Scientist: The target is a TIGR04076 family protein from Sporocytophaga.

Target sequence: METTQTYLKEIFATDQGAVYQCDKEGNFLLDFAGQTSAFKFPCFFALRKRINQIDLAKMISNPDTSSDIEIICPCGSNRVFVLNTMEIIQLKDLLNGAKVMMELNSILFERLYRVAV

Starting minibinder: QSLLKELAEVLLKIIKEFDKSISKELLAAMIEALKDFADFVEALKARFGDDDSDDDSEFYERVFKSMLDAFMKSISETIERNLSQ

In silico complex, binder last:
């Protein structure tokens, strides 16, 4: 129990979810809308790319309510995302914020971890 | 501009707390990390700066808070690692 929490580092969180890095397993954990999914690094970034490619303006301008839903089957996962437009925005924000934090953490690691004692 | 100044003031308070234990090399690294952090924040604003919707404003504020927290945590951990050796 406690060792699992020790191996998880929170990368970014919103009111709708969080992204963690699991150092022991070398993957990301995505907690979104009450569902938790594990992703290898390439599959996580592919999911982010897929979400960012959704044309929300087209979905919103379409009067047909069947176009208000997007279904995403990410690689390396058994989870299927069935998302309305608000959930697409929420997931997009979560994944994009996680990417920003990964970039920042890399910069800080390079500057600060290698300082000689 | 004012962000860099505020962060420099907070960093100075941390350095004063750990007084004479901080090497010149560690101090230089922390200053360079502060400069890189400020540059990163400015670059991020340029990449995302044109959308002023309320939803985007809340998102940017959360990202900024998370970035500040991560920077301060990294500084504190680096000082503690240096002092515990």
């Amino acid at each position: 129990m406690e060792t699992t929490q020790t191996y998880l580092k929170e990368i970014f969180a919103t009111d709708q979810g969080a992204v963690y890095q699991c150092d022991k397993e070398g993957n990301f954990l995505l907690d979104f809308a009450g569902q938790t999914s594990a992703f290898k690094f390439p599959c996580f970034f592919a999911l982010r790319k897929r979400i960012n490619q959704i044309d929300l303006a087209k979905m919103i301008s379409n009067p047909d309510t069947s176009s208000d839903i997007e279904i995403i089957c990410p690689c390396g996962s058994n989870r299927v995302f069935v998302l309305n437009t608000m959930e697409i925005i929420q997931l997009k924000d979560l994944l994009n914020g996680a990417k920003v934090m990964m970039e920042l953490n890399s910069i800080l690691f390079e500057r600060l971890y290698r300082v000689a004692v | 501009q004012s962000l860099l100044k505020e962060l420099a003031e907070v960093l100075l308070k941390i350095i004063k707390e750990f007084d004479k234990s901080i090497s010149k090399e560690l101090l230089a690294a922390m200053i360079e990390a502060l400069k890189d952090f400020a540059d990163f924040v400015e670059a991020l604003k340029a990449r995302f700066g044109d959308d002023d919707s309320d939803d985007d404003s809340e998102f940017y504020e959360r990202v900024f808070k998370s970035m500040l927290d991560a920077f301060m945590k990294s500084i504190s951990e680096t000082i503690e690692r240096n002092l515990s050796q």

All structures and binding outcomes here are computed predictions, not measurements.

Tell me plainly whether E25P/E32Q/A70I/I75Y helps or harms binding.

Colleague: Harms, and badly, by prediction. Binder E32 starts with a salt bridge to target R111, and I75 rests on target L112. The variant cannot be placed reliably. Proline in a helix, the lost charge or crowding from the larger side chains could each be responsible.

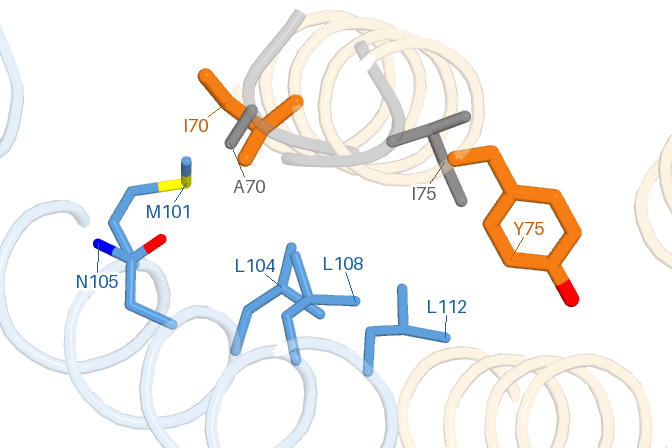
A70I/I75Y, with old side chains gray, new ones orange, and target M101, L104, N105, L108 and L112 blue. Each close-up shows one of several predicted models, with close polar atoms joined by dashes; only those that persist from model to model count as bonds in the text.

Scientist: What is the expected affinity change for D36P/F59R/R62L/T78V?

Colleague: A large decrease. Binder D36 and R62 originally pair with target R111 and D15, while F59 and T78 meet target F12 and L112. The variant sits differently, and none of the new residues keeps a stable contact. Removing salt bridges while charging a hydrophobic position may contribute.

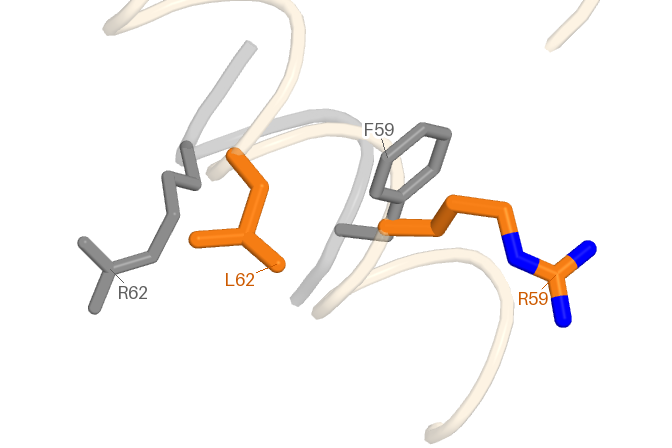
R62L/F59R, with the old binder overlaid on the new pose and no target residue near enough to draw.

Scientist: How would you describe the impact of L26F/F48D/F59L/N82S?

Colleague: Strongly negative, the prediction says. In the parent sequence, L26 and N82 hold target V115 and V117, F48 grazes target V100, and F59 covers target F12. No dependable arrangement emerges afterward, so the contacts cannot single out a swap.

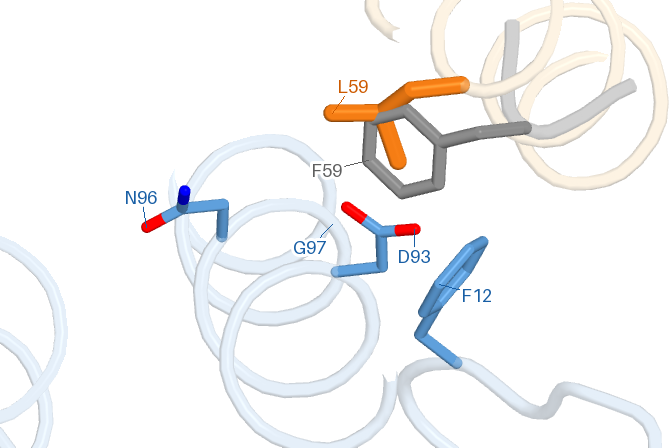
F59L beside target F12, D93, N96 and G97.

Scientist: Evaluate L26D: better binder, worse binder, or equivalent?

Colleague: A much worse binder, as modelled. Leucine lies against target V115, whereas with aspartate the binder has no clear placement. A carboxylate probably suits that nonpolar surface poorly.

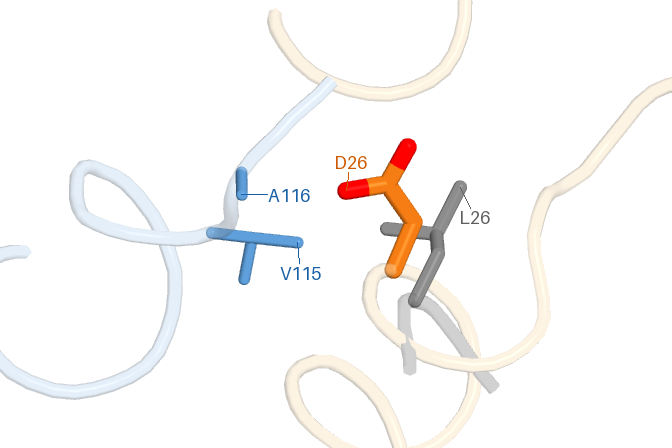
L26D overlaid on the earlier pose, near target V115 and A116.

Scientist: True or false: F37I/L44V/S74L/T78M strengthens binding.

Colleague: False; predicted binding gets far weaker. The swapped positions keep their partners, and I37 and L74 add target L108 and L112, respectively. However, binder M67 loses target V100, F71 loses target L108, and R81 loses its hydrogen bond to the target L112 backbone. Extra bulk may displace the binder's third helix.

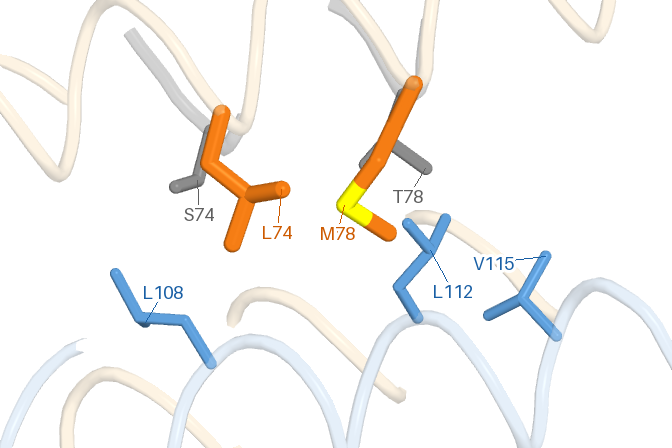
S74L/T78M beside target L108, L112 and V115.

Scientist: Tag F40L as better, worse or a tie.

Colleague: A predicted tie. Leucine retains target E103, L104 and I107 but no longer reaches V100, and binder E32 loses its salt bridge. A smaller hydrophobic residue seems adequate, though the parent sequence keeps F40.

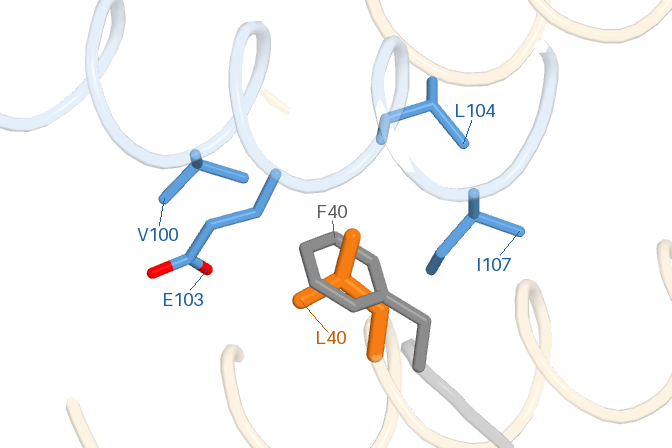
F40L with target V100, E103, L104 and I107.

Scientist: Plainly, does T78A help or harm?

Colleague: It helps, by prediction, and joins the parent sequence. Threonine presses on target L112, while alanine only brushes L112 and A116. Binder R81 now reaches target A116. Alanine's small size and preference for helices may let this end settle better.

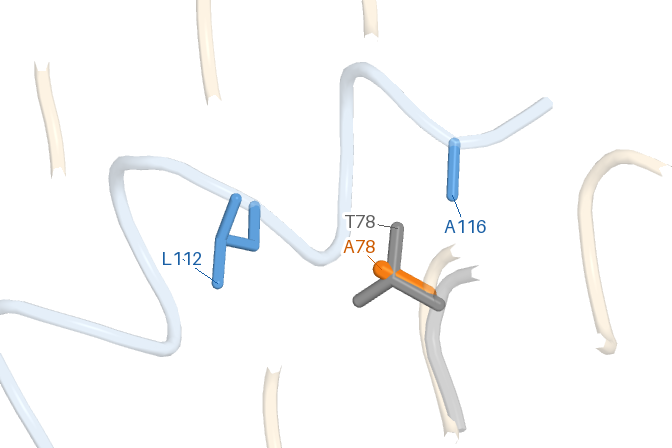
T78A near target L112 and A116.

Scientist: What affinity change is expected from E25A/D36E/F40L/R62H?

Colleague: A steep decrease. Binder D36 and R62 form salt bridges with target R111 and D15 beforehand; afterward the binding position is uncertain. Since F40L alone is tolerated in an earlier round, I suspect the longer acid or the mostly neutral histidine, although neither is isolated.

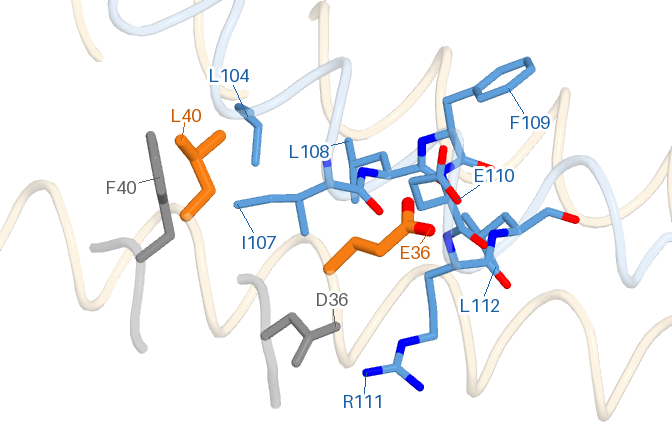
F40L/D36E overlaid on the earlier pose, with target residues including L104, I107 and R111.

Scientist: How does L26D affect binding with A78 in place?

Colleague: Very negatively, according to the prediction. Here L26 only skims target L112, V115 and A116, yet the variant finds no convincing placement. Such light contacts hardly explain the loss, so the introduced charge or the binder's own folding may matter.

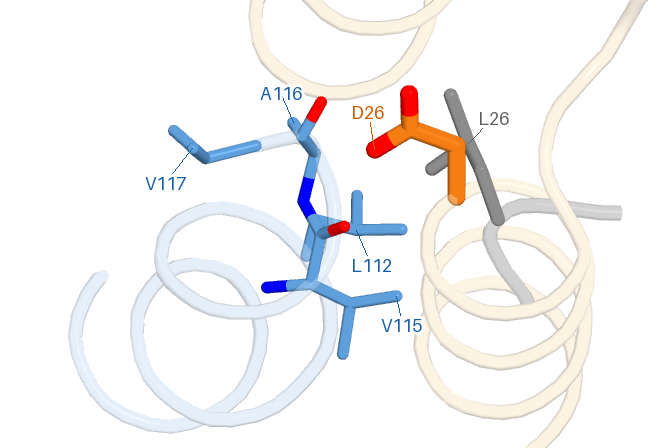
L26D overlaid on the earlier pose, beside target L112, V115, A116 and V117.

Scientist: Is E25V/L26I/A29N/E32K a better, worse or equivalent binder?

Colleague: Far worse, as computed. Binder A29 originally touches target V115, and E32 lies along target R111. The new contacts are unresolved, but polar asparagine beside valine and lysine beside a positive arginine are both plausible liabilities.

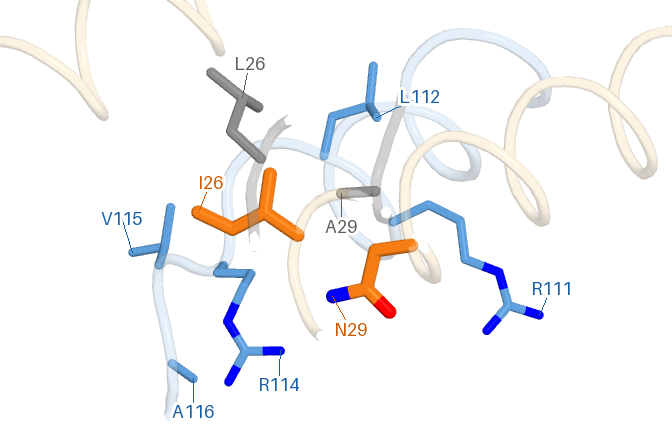
A29N/L26I with target R111, L112, R114, V115 and A116.

Scientist: True or false: A43R/D55H/V63L/A70L strengthens binding.

Colleague: True, predicted binding improves, and all four swaps enter the parent sequence. L63 keeps valine's contact with target F12 and extends to G97, V100 and M101. L70 settles against target M101, L104 and N105, which alanine only grazes. In the binder's loop, H55 hydrogen-bonds to target D93 and N96, where D55 has no lasting partner. R43 just reaches target I107. Fuller hydrophobic packing is a reasonable explanation, but the gain belongs to the group.

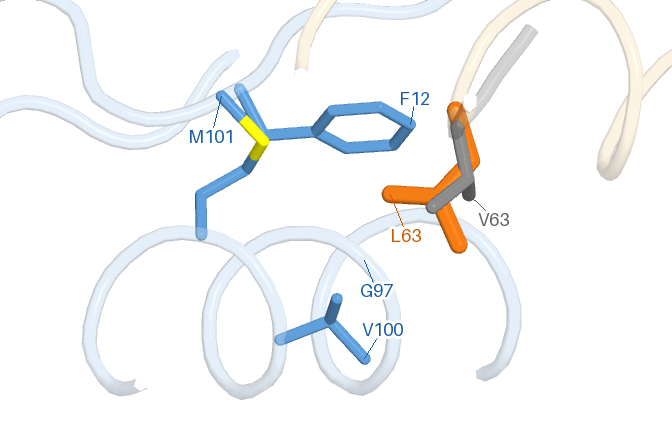
V63L beside target F12, G97, V100 and M101.

Scientist: How would you tag F59Y: better, worse or tie?

Colleague: A tie, as modelled. Either ring lies against target F12 and D93. Tyrosine adds hydrogen bonds to the target backbone at D93 and G97, perhaps only repaying the cost of taking its hydroxyl out of water. F59 stays.

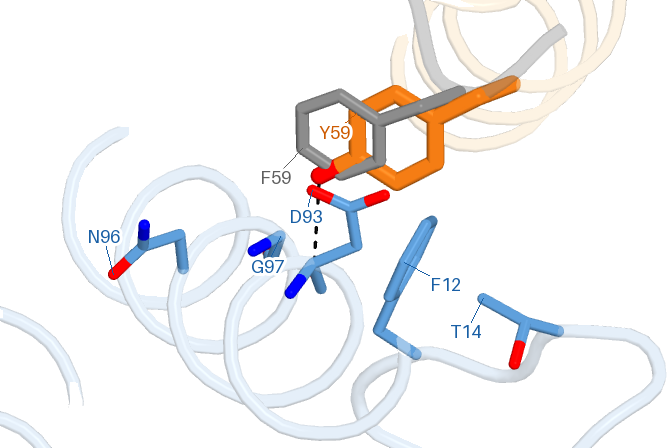
F59Y with target F12, T14, D93, N96 and G97.

Scientist: Does A29D/A33I/S66M/M67L help or harm?

Colleague: It harms predicted binding severely. The parent's A29 and A33 fit against target V115 and L112, S66 meets target F12 and M101, and M67 meets target L104. The variant has no trustworthy pose. Charge or bulk at the alanine positions may spoil a close fit.

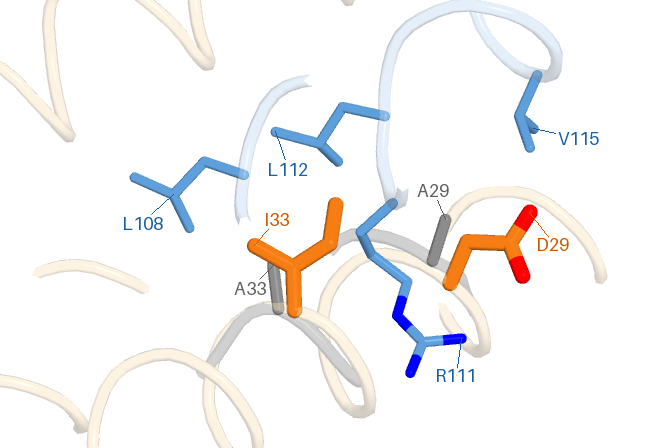
A33I/A29D overlaid on the earlier pose, near target L108, R111, L112 and V115.

Scientist: What is the expected affinity change for L26D in the current parent sequence?

Colleague: A decrease, though milder than before. Aspartate gives up leucine's contacts with target V115 and A116, and binder A29 and N82 also let go of those residues. The improved interface elsewhere may cushion the loss.

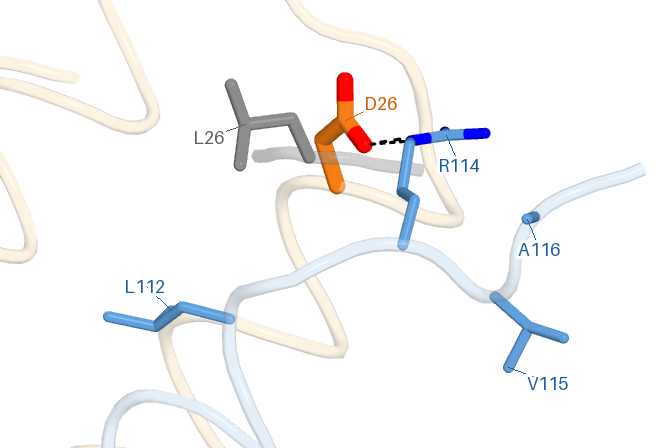
L26D with target L112, R114, V115 and A116.

Scientist: How would you describe the impact of S66A?

Colleague: Negligible, the prediction suggests. Alanine touches target F12 and M101 just as serine does, so the hydroxyl appears dispensable. The parent sequence retains S66.

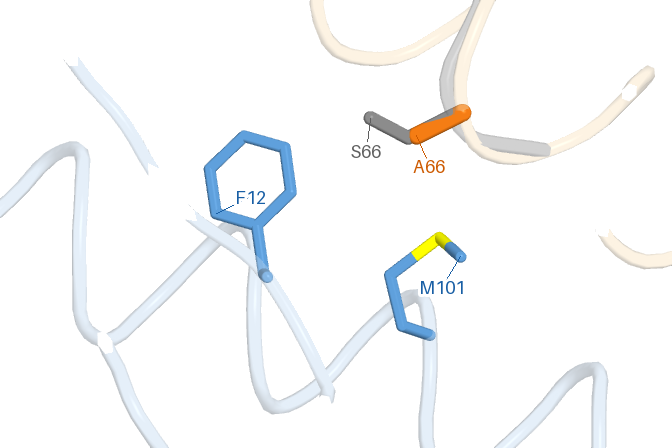
S66A beside target F12 and M101.

Scientist: Evaluate E32I: better, worse or equivalent?

Colleague: Equivalent in predicted binding, so it is not carried forward. In this parent, E32 rests on target R111 without a salt bridge. Isoleucine keeps that contact, presumably using the arginine's hydrocarbon stem.

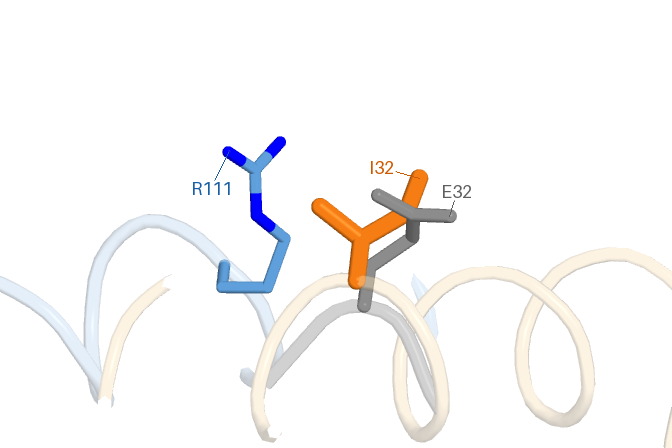
E32I beside target R111.

Scientist: True or false: E32M/F40P/E58K/I75V strengthens binding.

Colleague: False; modelled binding gets weaker. E58K removes a like-charge pairing with target D15, and M32 and P40 keep the existing partners. But V75 barely reaches target L112, which isoleucine contacts fully, and binder A33, R62 and F71 lose their packing with target L112, F12 and L108, respectively. Proline may distort the second helix despite its retained contacts.

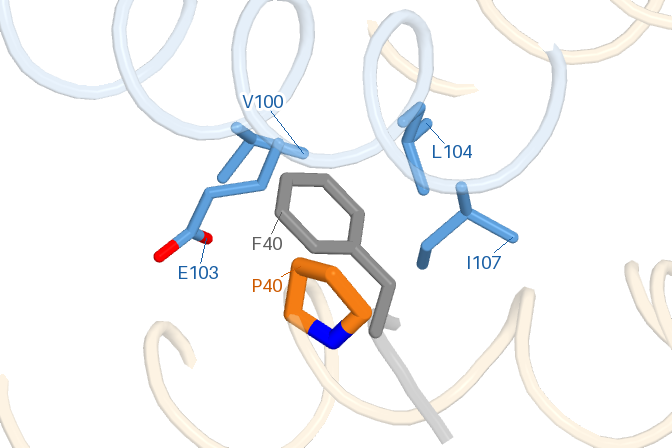
F40P, with the old binder overlaid on the new pose, near target V100, E103, L104 and I107.

Scientist: Tag H55G: better, worse or tie.

Colleague: A computed tie, so H55 remains. Glycine loses the contact with target K92 and the hydrogen bonds to D93 and N96, and the contacts do not explain why that costs so little. The earlier gain therefore probably comes from the accompanying swaps, or from removing aspartate near target D93.

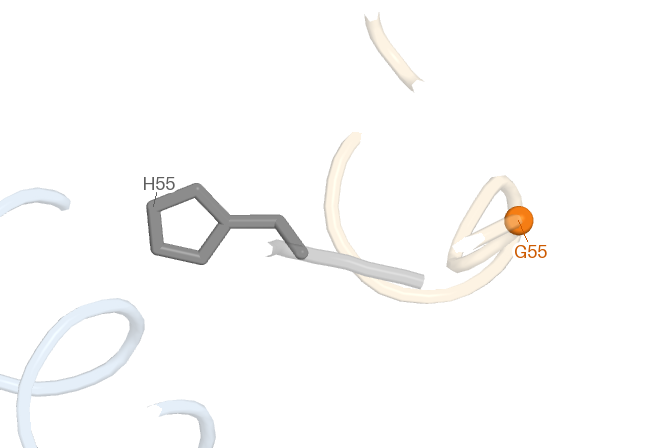
H55G, with the old binder overlaid on the new pose and no target residue within drawing range.

Scientist: Which design is best overall?

Colleague: The one carrying A43R/D55H/V63L/A70L/T78A. It is predicted to bind far better than the start, with a confidently modelled interface.

Final sequence: QSLLKELAEVLLKIIKEFDKSISKELLAAMIEALKDFADFVERLKARFGDDDSDHDSEFYERLFKSMLDLFMKSISEAIERNLSQ

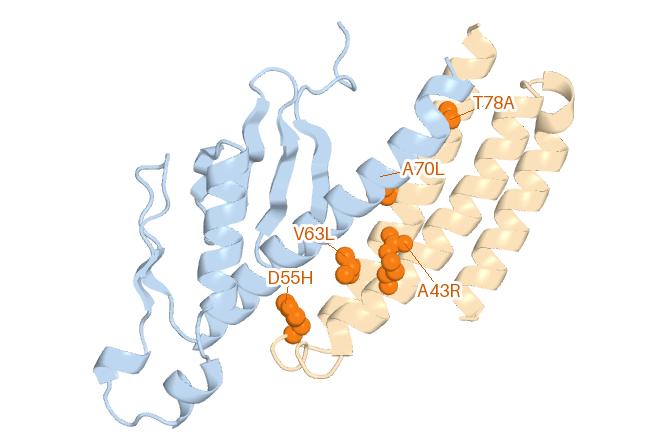
The whole final complex, with the target pale blue, the binder pale orange and the side chains changed from the start as orange spheres.

Scientist: What does this target want from a binder?

Colleague: The predictions favor a hydrophobic helical face covering target F12 and the stretch from V100 to A116. Binder F59 and L63 cover the F12 end, F37, F40, M67 and L70 surround target L104, and F71 and I75 continue to target L108 and L112. Leucines at binder positions 63 and 70 belong to a favorable combination, while alanine at 78 helps by itself.

At the edges, the favored design keeps binder D36, R47 and R62 paired with target R111, E103 and D15, though their separate contributions are untested. There is latitude for E32I, F40L, H55G, F59Y or S66A, taken singly.

The clearest thing to avoid is aspartate in place of binder L26, beside target V115. Less certainly, because those swaps come in groups, the predictions also disfavor prolines in the second helix and larger or more polar replacements for binder A29 and A33.